# A nanobody at a phenylalanine on a bacterial helix bundle

The most distinctive residue of the site was a phenylalanine, presented on one helix of a bacterial four helix bundle protein with tyrosines and acidic side chains nearby. That protein was the target, and the binder was a nanobody of 117 residues.

Target sequence: MAKSETIPVQIDAEKLCKHTLIITNNLNNFPKKYRFTLVDRILRITFDIHDDICNANNSYDMAQRVFYIENAIASCRKLKFYVRMCNEVLKPKCSISYWDELISGIEKQLLNWRVSTKKLL

Starting nanobody: QVQLQESGGGLVQAGGSLRLSCAASGSISSNYFMGWYRQAPGKQRELVAVIHGGRTLYADSVKGRFTISRDNAKNTVYLQMDSLRPEDTAVYYCNASHDGNRDLNYWGQGTQVTVSS

A model of the two together, with the target as the first chain:
Amino acid sequence: MAKSETIPVQIDAEKLCKHTLIITNNLNNFPKKYRFTLVDRILRITFDIHDDICNANNSYDMAQRVFYIENAIASCRKLKFYVRMCNEVLKPKCSISYWDELISGIEKQLLNWRVSTKKLL
Amino acid sequence: QVQLQESGGGLVQAGGSLRLSCAASGSISSNYFMGWYRQAPGKQRELVAVIHGGRTLYADSVKGRFTISRDNAKNTVYLQMDSLRPEDTAVYYCNASHDGNRDLNYWGQGTQVTVSS
Repeated sequence: MAKSETIPVQIDAEKLCKHTLIITNNLNNFPKKYRFTLVDRILRITFDIHDDICNANNSYDMAQRVFYIENAIASCRKLKFYVRMCNEVLKPKCSISYWDELISGIEKQLLNWRVSTKKLL
Repeated sequence: QVQLQESGGGLVQAGGSLRLSCAASGSISSNYFMGWYRQAPGKQRELVAVIHGGRTLYADSVKGRFTISRDNAKNTVYLQMDSLRPEDTAVYYCNASHDGNRDLNYWGQGTQVTVSS
């Protein structure tokens, strides 16, 4: 079976991974006392979004594909919560709106993908 | 080779509960999606619930009422069905489907669930 081609939401998830790594590495915004707690959790959720999207794209079964899409959506919502908490508590100088826009754009694509995939169940 | 044996079906009044069990007669690794599907007369088989890697997915019609769980030590998957409705009446099938190999896909024989008014 030929490999599934990369789709736009995978590219966006890669952008989110890169952005999140870059901004959370700034100790002025994310003090090192948060590195193994808040930052670690944020990075794990971010990578889970990307990994679930890749697994969904490679799934041969539509029920399995929906499973991964649903988990990626849940992770997007969870990550948006942590981004809001970072903004409220740490007040980082990086662009929170851009970070939220990346997550929300991915979530919107996943919601549309879920609809089309569920029709094929 | 995997064989799946469902049990726990039967007749129950609306609002009641049943617990379905699916025992596997072979090693089921964490790489298998384990799930429950159902088929009512004259309808296509539909997904009810799936569990994989400690995460779950439910059909919208059963969310909040049904719970899938997996006991790896007993090689068994369960479906706890609460607040049963007449529209839940169907033959329920257990499924084991490998996450990377479409040829490793196994079905049980089914167990009847009948929910009376």

Numbering is sequential along each chain and follows no antibody convention. Every structure and outcome here was computed, and none was measured.

The phenylalanine was the target's F67. In the starting model, the binder's F33 in CDR1 lay against it and against target Q64 and Y68. From CDR2, H52 leaned on the same ring, L57 covered it along with target V66 and E70, and R55 ran past it and N71 while forming a salt bridge with target D52.

CDR3 addressed the target's Y60, in an adjoining loop. Binder S97 hydrogen-bonded to Y60 and Q64, H98 made a backbone hydrogen bond to Y60, and R102 rested against that tyrosine. In the framework, binder D60 paired with target K118. Each mutant was made from and compared with the best design so far, which I call the working design.

## The helix face and the adjoining loop

The first mutant carried L57F+S97A, and against the target the pair made for a better predicted binder. In CDR2, F57 kept the leucine's contacts with target V66, F67 and E70 and also reached K118. In CDR3, A97 gave up the serine's hydrogen bonds and only grazed target Y60 and Q64. Elsewhere, framework L47 settled against target A63 and L121, and binder H98 gained a backbone hydrogen bond to Q64.

A broad ring plausibly covered the helix better than leucine did, since even glutamate and lysine offer aliphatic stems to lie on, but this mutant could not divide the credit. Both swaps were carried forward in the new working design.

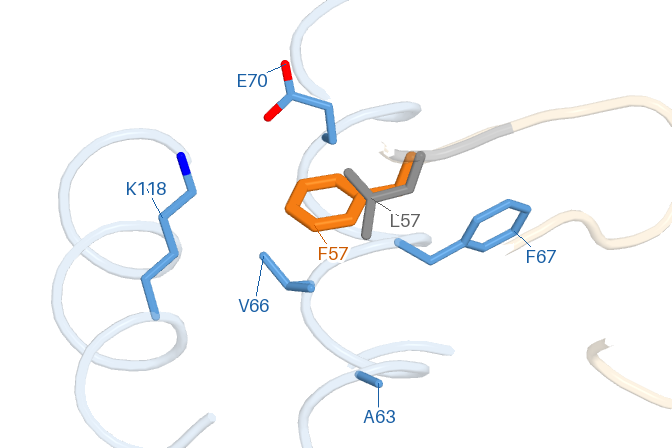
L57F beside target V66, F67, E70 and K118, with the old side chain gray, the new one orange and the target's residues blue. Dashes in these pictures mark polar contacts in a single prediction; the text follows the consensus of the predictions, so the two can differ.

The predicted affinity with F57L+H98Y trailed that of the working design. The restored leucine fell short of target K118, and binder L47 left A63 and L121. In CDR3, Y98 lost the backbone hydrogen bonds to target Y60 and Q64 and merely brushed Q64. New hydrogen bonds, from binder D99 to target Y68 and from the binder's G100 backbone to Q64, evidently did not compensate.

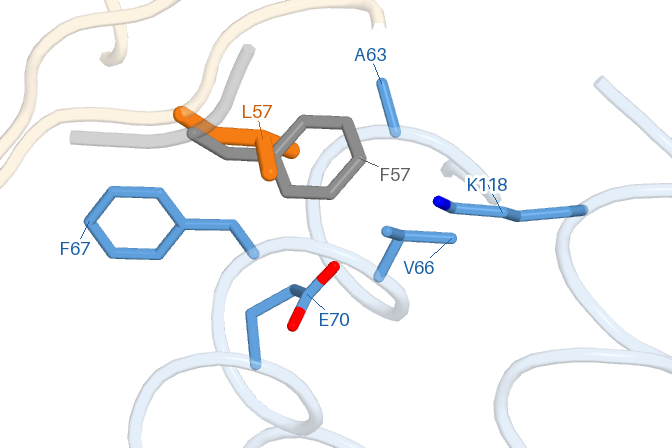
F57L with target A63, V66, F67, E70 and K118.

Placed in the working design, F33N+T56F seemed highly unfavorable to predicted binding. No reliable pose emerged, so I could reason only from the old contacts. Binder F33 had spanned target Q64, F67 and Y68, whereas T56 in CDR2 had only skimmed F67 and N71. Trading a well-packed ring for a small amide was the likelier cause, though the swaps were not separated.

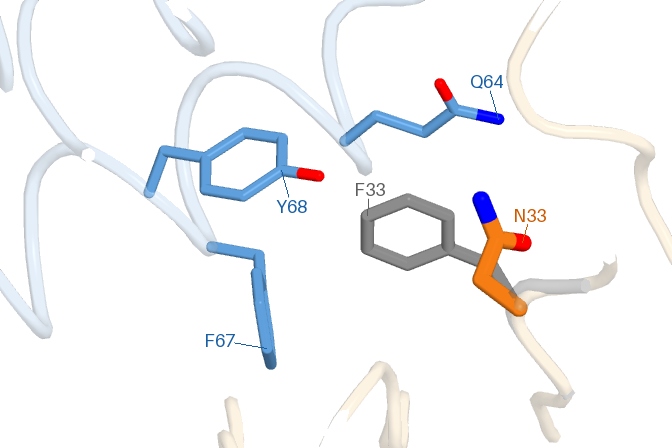
F33N laid onto the earlier design's pose, with target Q64, F67 and Y68.

The model said that H98D+D99R greatly weakened the interface. It could not place this mutant with confidence. In CDR3, H98 had bonded through its backbone to target Y60 and Q64, and D99 had lightly touched those residues and Y68. Backbone bonds depend on a loop's shape, which rearranging the charges may have disturbed.

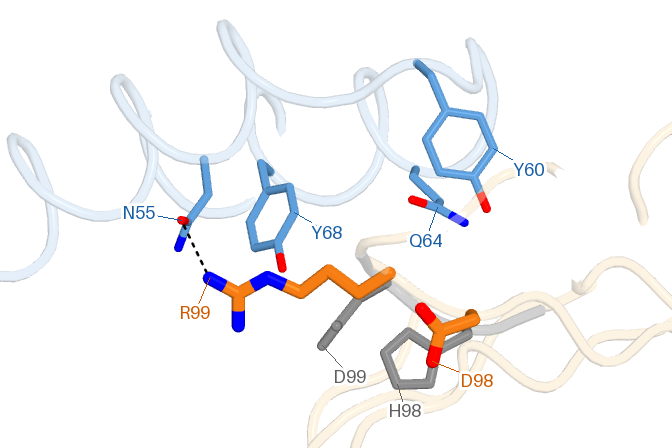
H98D and D99R near target N55, Y60, Q64 and Y68.

## CDR2 over the target's F67, CDR3 beside its Y60

H52I alone made for a far worse predicted binder. The CDR2 histidine had rested on target F67, and with isoleucine the nanobody found no convincing orientation. A more hydrophobic side chain was therefore not enough, even opposite a phenylalanine. The flat imidazole may have fitted a space that a branched aliphatic group could not.

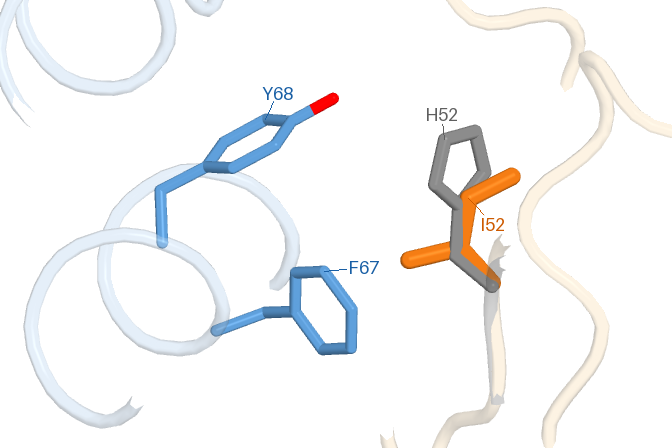
H52I superposed on the earlier pose, beside target F67 and Y68.

The computed affinity with H52W+N101W fell far below the working design's. Its pose was also uncertain. Tryptophan kept an aromatic ring at the position facing target F67, but perhaps too large a one. The other tryptophan replaced a CDR3 asparagine that had scarcely reached target Y60, and its share of the loss was unknown.

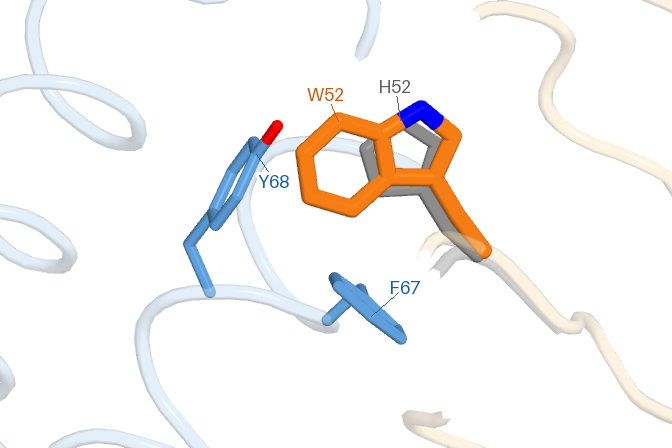
H52W laid onto the earlier pose, with target F67 and Y68.

H52K+A97Q appeared strongly unfavorable to binding in the model. Here there were contacts to inspect: binder K52 still lay against target F67 and added a hydrogen bond to Y68, while Q97 bonded to target Q64, which alanine had hardly touched. Those contacts did not explain the result. Possibly, taking these polar groups out of water cost more than their new bonds returned.

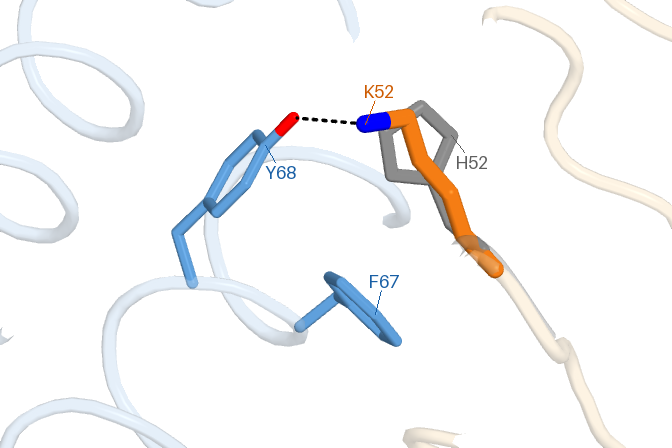
H52K next to target F67 and Y68.

According to the model, A97N+N101G severely weakened the interface. Both CDR3 positions had been marginal contacts, A97 with target Y60 and Q64 and N101 with Y60, yet the mutant had no dependable pose. Asparagine may have crowded the alanine's place, or glycine may have made the loop too flexible.

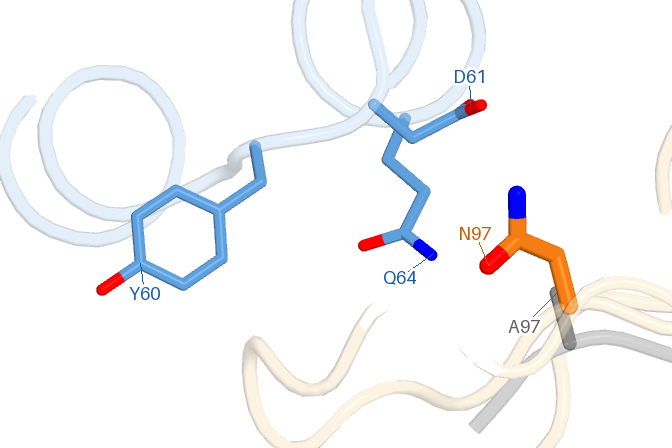
A97N with target Y60, D61 and Q64.

Against the target, F57L+R102P gave a worse predicted binder. Proline in CDR3 still lay against target Y60, as arginine had. Leucine again missed target K118, binder L47 again lost A63 and L121, and this time the salt bridge from binder D60 to K118 went too. Seeing the same framework packing vanish in both reversions suggested that the ring at 57 helped seat that side of the nanobody, although neither reversion came alone.

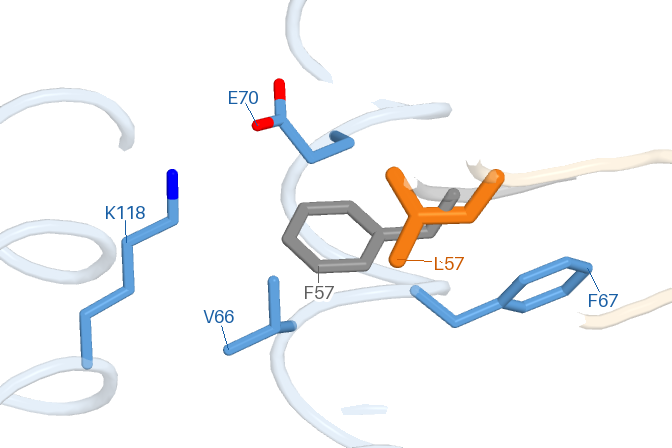
F57L beside target V66, F67, E70 and K118.

The affinity expected from G53S+A97D lagged far behind that of the working design. No trustworthy complex was obtained. G53 in CDR2 had made no lasting target contact, though glycine can matter for the shape of a turn. Aspartate at binder position 97 would put a charge beside target Y60 and Q64, close to the acidic D61, so repulsion was another possibility.

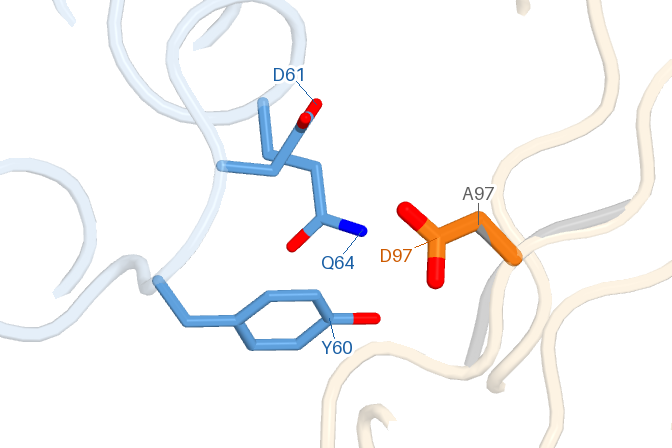
A97D superposed on the earlier pose, with target Y60, D61 and Q64.

## Around the target's Q64, F67 and Y68

On its own, F33L seemed very unfavorable to modelled binding. Leucine kept this CDR1 position hydrophobic, yet the nanobody could no longer be positioned reliably. I inferred that lying across target Q64, F67 and Y68 took the breadth and flatness of the phenyl ring as well as its nonpolar character.

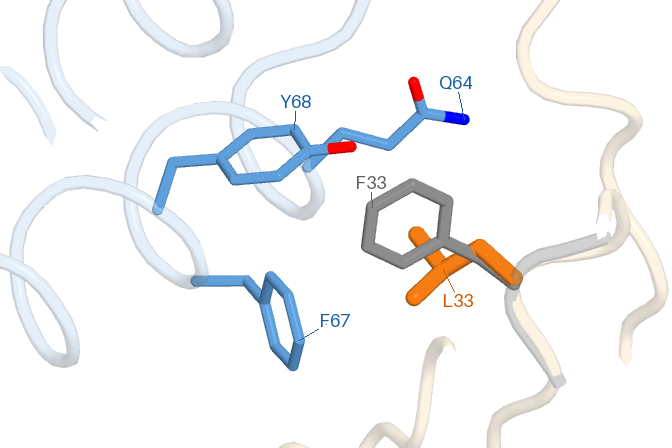
F33L laid onto the earlier pose, beside target Q64, F67 and Y68.

The model indicated that V50A weakened the interface. Valine in CDR2 had touched target F67, and alanine still did, but the pose shifted. Binder F33 lost target Y68, L47 lost L121, and R55 came off F67. In exchange, binder Y37 hydrogen-bonded to target D61, H52 met Y68, and D99 met N55. The valine probably acted as a spacer that held its neighbors in register.

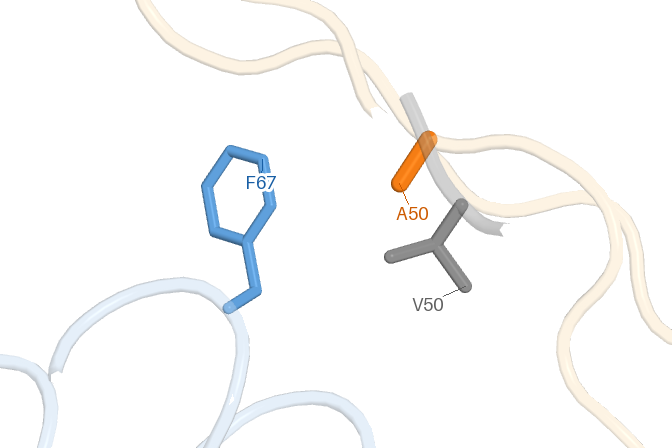
V50A against target F67.

T56S+D99L made for a much worse predicted binder. The contacts changed little: S56 in CDR2 still brushed target F67 but no longer N71, and L99 in CDR3 skimmed target Y60, Q64 and Y68 as aspartate had. Binder H98 did lose its backbone hydrogen bond to Q64, but that hardly accounted for so large a drop.

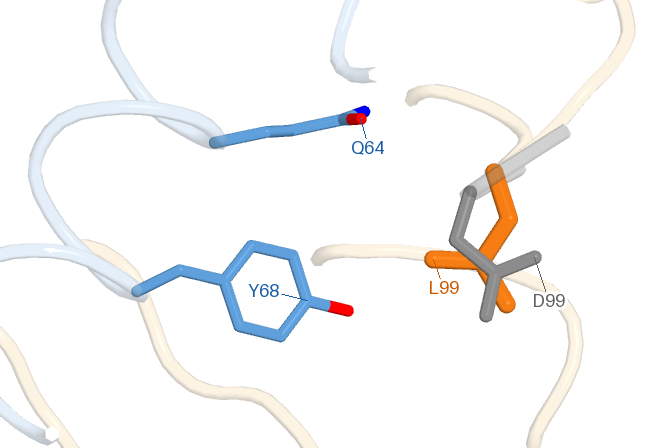
D99L near target Q64 and Y68.

The predicted affinity conferred by F33Y trailed the working design's by a wide margin. One added hydroxyl on the ring facing target Q64, F67 and Y68 was enough to leave the pose in doubt. Presumably the hydroxyl lacked either room or a hydrogen-bonding partner.

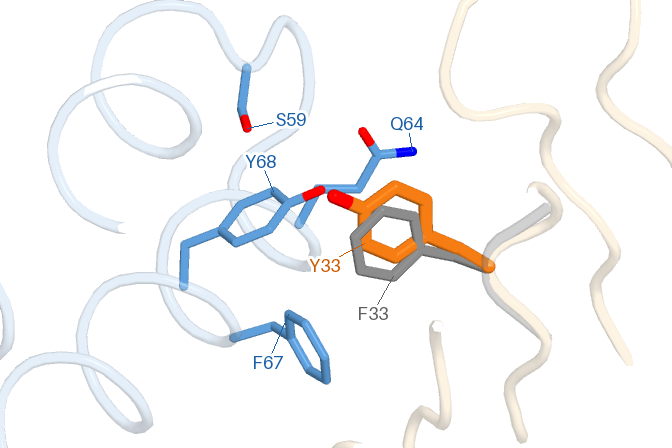
F33Y superposed on the earlier pose, with target S59, Q64, F67 and Y68.

F33H, placed in the working design, looked highly unfavorable to computed binding. It too gave no settled complex. Histidine is flat, but it offered the same target patch a smaller and more polar ring. Together with leucine and tyrosine, it suggested that binder position 33 was sensitive to shape, size and polarity at once.

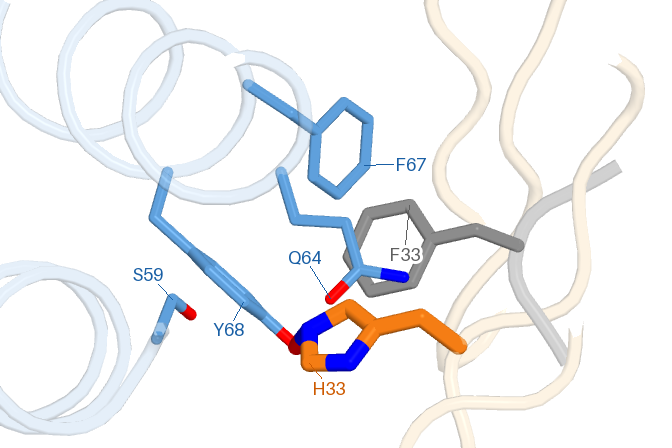
F33H beside target S59, Q64, F67 and Y68.

The model had F33L+H52Y weakening the interface sharply. These swaps replaced the CDR1 and CDR2 rings that had met at target F67, and no credible pose remained. F33L had already done comparable harm alone, so all I learned about tyrosine at 52 was that it offered no rescue.

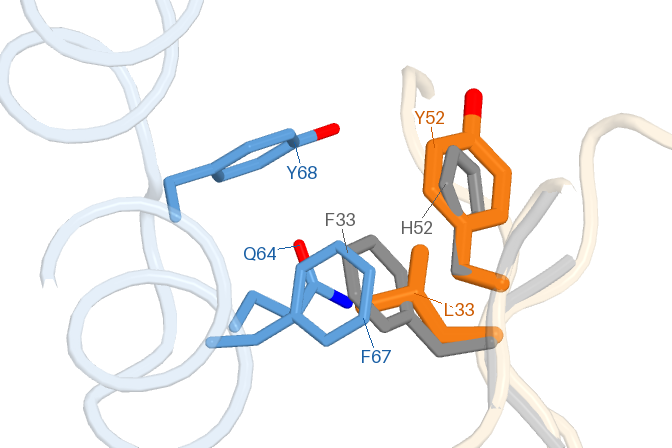
F33L and H52Y laid onto the earlier pose, with target Q64, F67 and Y68.

H52K+D99L yielded a far poorer predicted binder. Lysine replaced the histidine on target F67, leucine replaced the aspartate at the fringe of target Y60, Q64 and Y68, and the binding geometry was unresolved. Each swap had appeared in an earlier mutant that fared badly, but neither was ever tested alone.

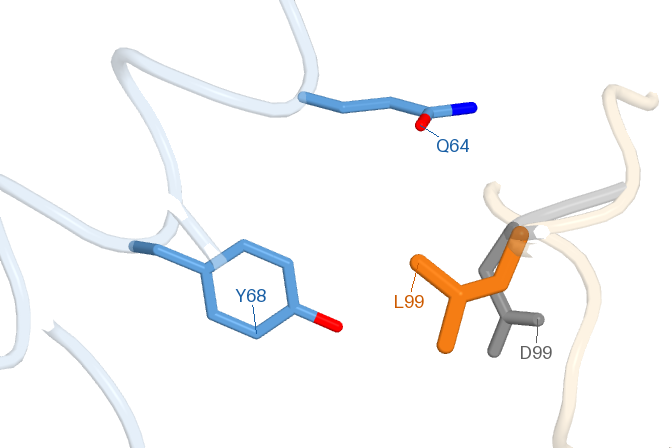
D99L with target Q64 and Y68.

## CDR2 and the charged rim

The modelled affinity with R55W+D99S fell well short of the working design's, a large loss. The mutant could not be placed with any assurance. Arginine in CDR2 had done double duty, lying along target F67 and N71 while pairing with D52. Tryptophan could supply surface but no positive charge, which made the salt bridge a likely casualty. The serine in CDR3 may also have contributed.

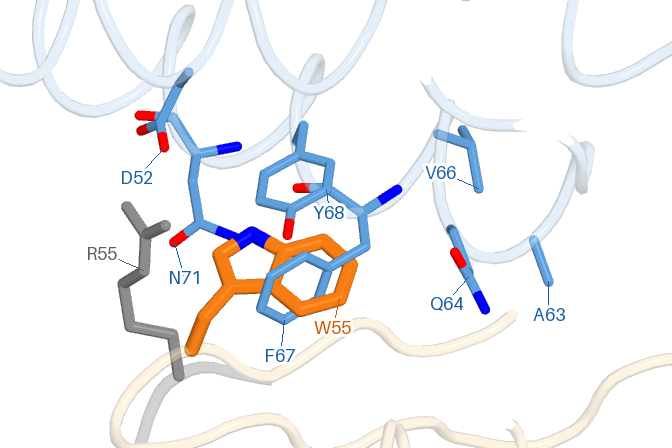
R55W superposed on the earlier pose, with target residues including D52, F67 and N71.

Placed in the working design, F57Y seemed favorable to predicted binding. The CDR2 tyrosine kept the ring's contacts with target V66, F67 and E70 but no longer lay against K118, so that contact was apparently dispensable. The packing did not explain the gain. A hydroxyl may have suited the charged surroundings, although no hydrogen bond from it to the target appeared. This mutant became the working design.

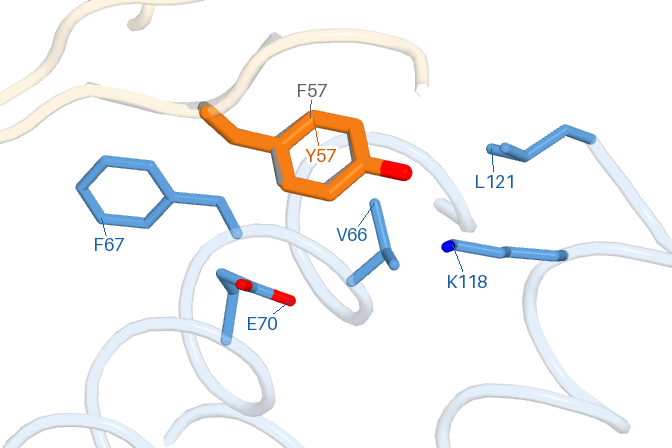
F57Y beside target V66, F67, E70, K118 and L121.

## The interface as a whole

The best design overall was that last mutant, which differed from the start by L57Y+S97A: QVQLQESGGGLVQAGGSLRLSCAASGSISSNYFMGWYRQAPGKQRELVAVIHGGRTYYADSVKGRFTISRDNAKNTVYLQMDSLRPEDTAVYYCNAAHDGNRDLNYWGQGTQVTVSS

It was predicted to bind far better than the starting nanobody, and its interface was modelled with confidence. That interface included a salt bridge from framework K63 to target E70.

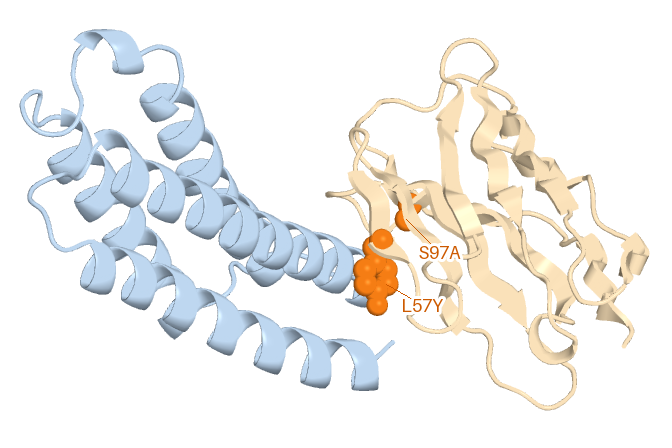
The whole final complex, with the target pale blue, the binder pale orange and the side chains that differ from the start as orange spheres.

The predictions favored a binder that surrounded the target's F67 with closely fitted side chains: phenylalanine at 33, valine at 50, histidine at 52, arginine at 55 and an aromatic ring at 57, preferably tyrosine. Single swaps supported the choices at 33, 50 and 52, and tyrosine over phenylalanine at 57. The case for R55 rested on its salt bridge to target D52 and on one double mutant.

Around that core, the favored design had a small alanine at 97 and a CDR3 that offered the H98 backbone to target Y60 and Q64, with R102 against Y60. Its framework took part too, placing hydrophobic L47 on target A63 and L121, acidic D60 opposite K118, and basic K63 opposite E70.

The predictions argued against replacing binder F33 even with a close relative, against shrinking V50, and against every replacement tried for H52. Less certainly, because those swaps came in pairs, they disfavored larger polar residues at 97 and changes at 98, 99 and 101, even where those side chains appeared to do little at the target's surface.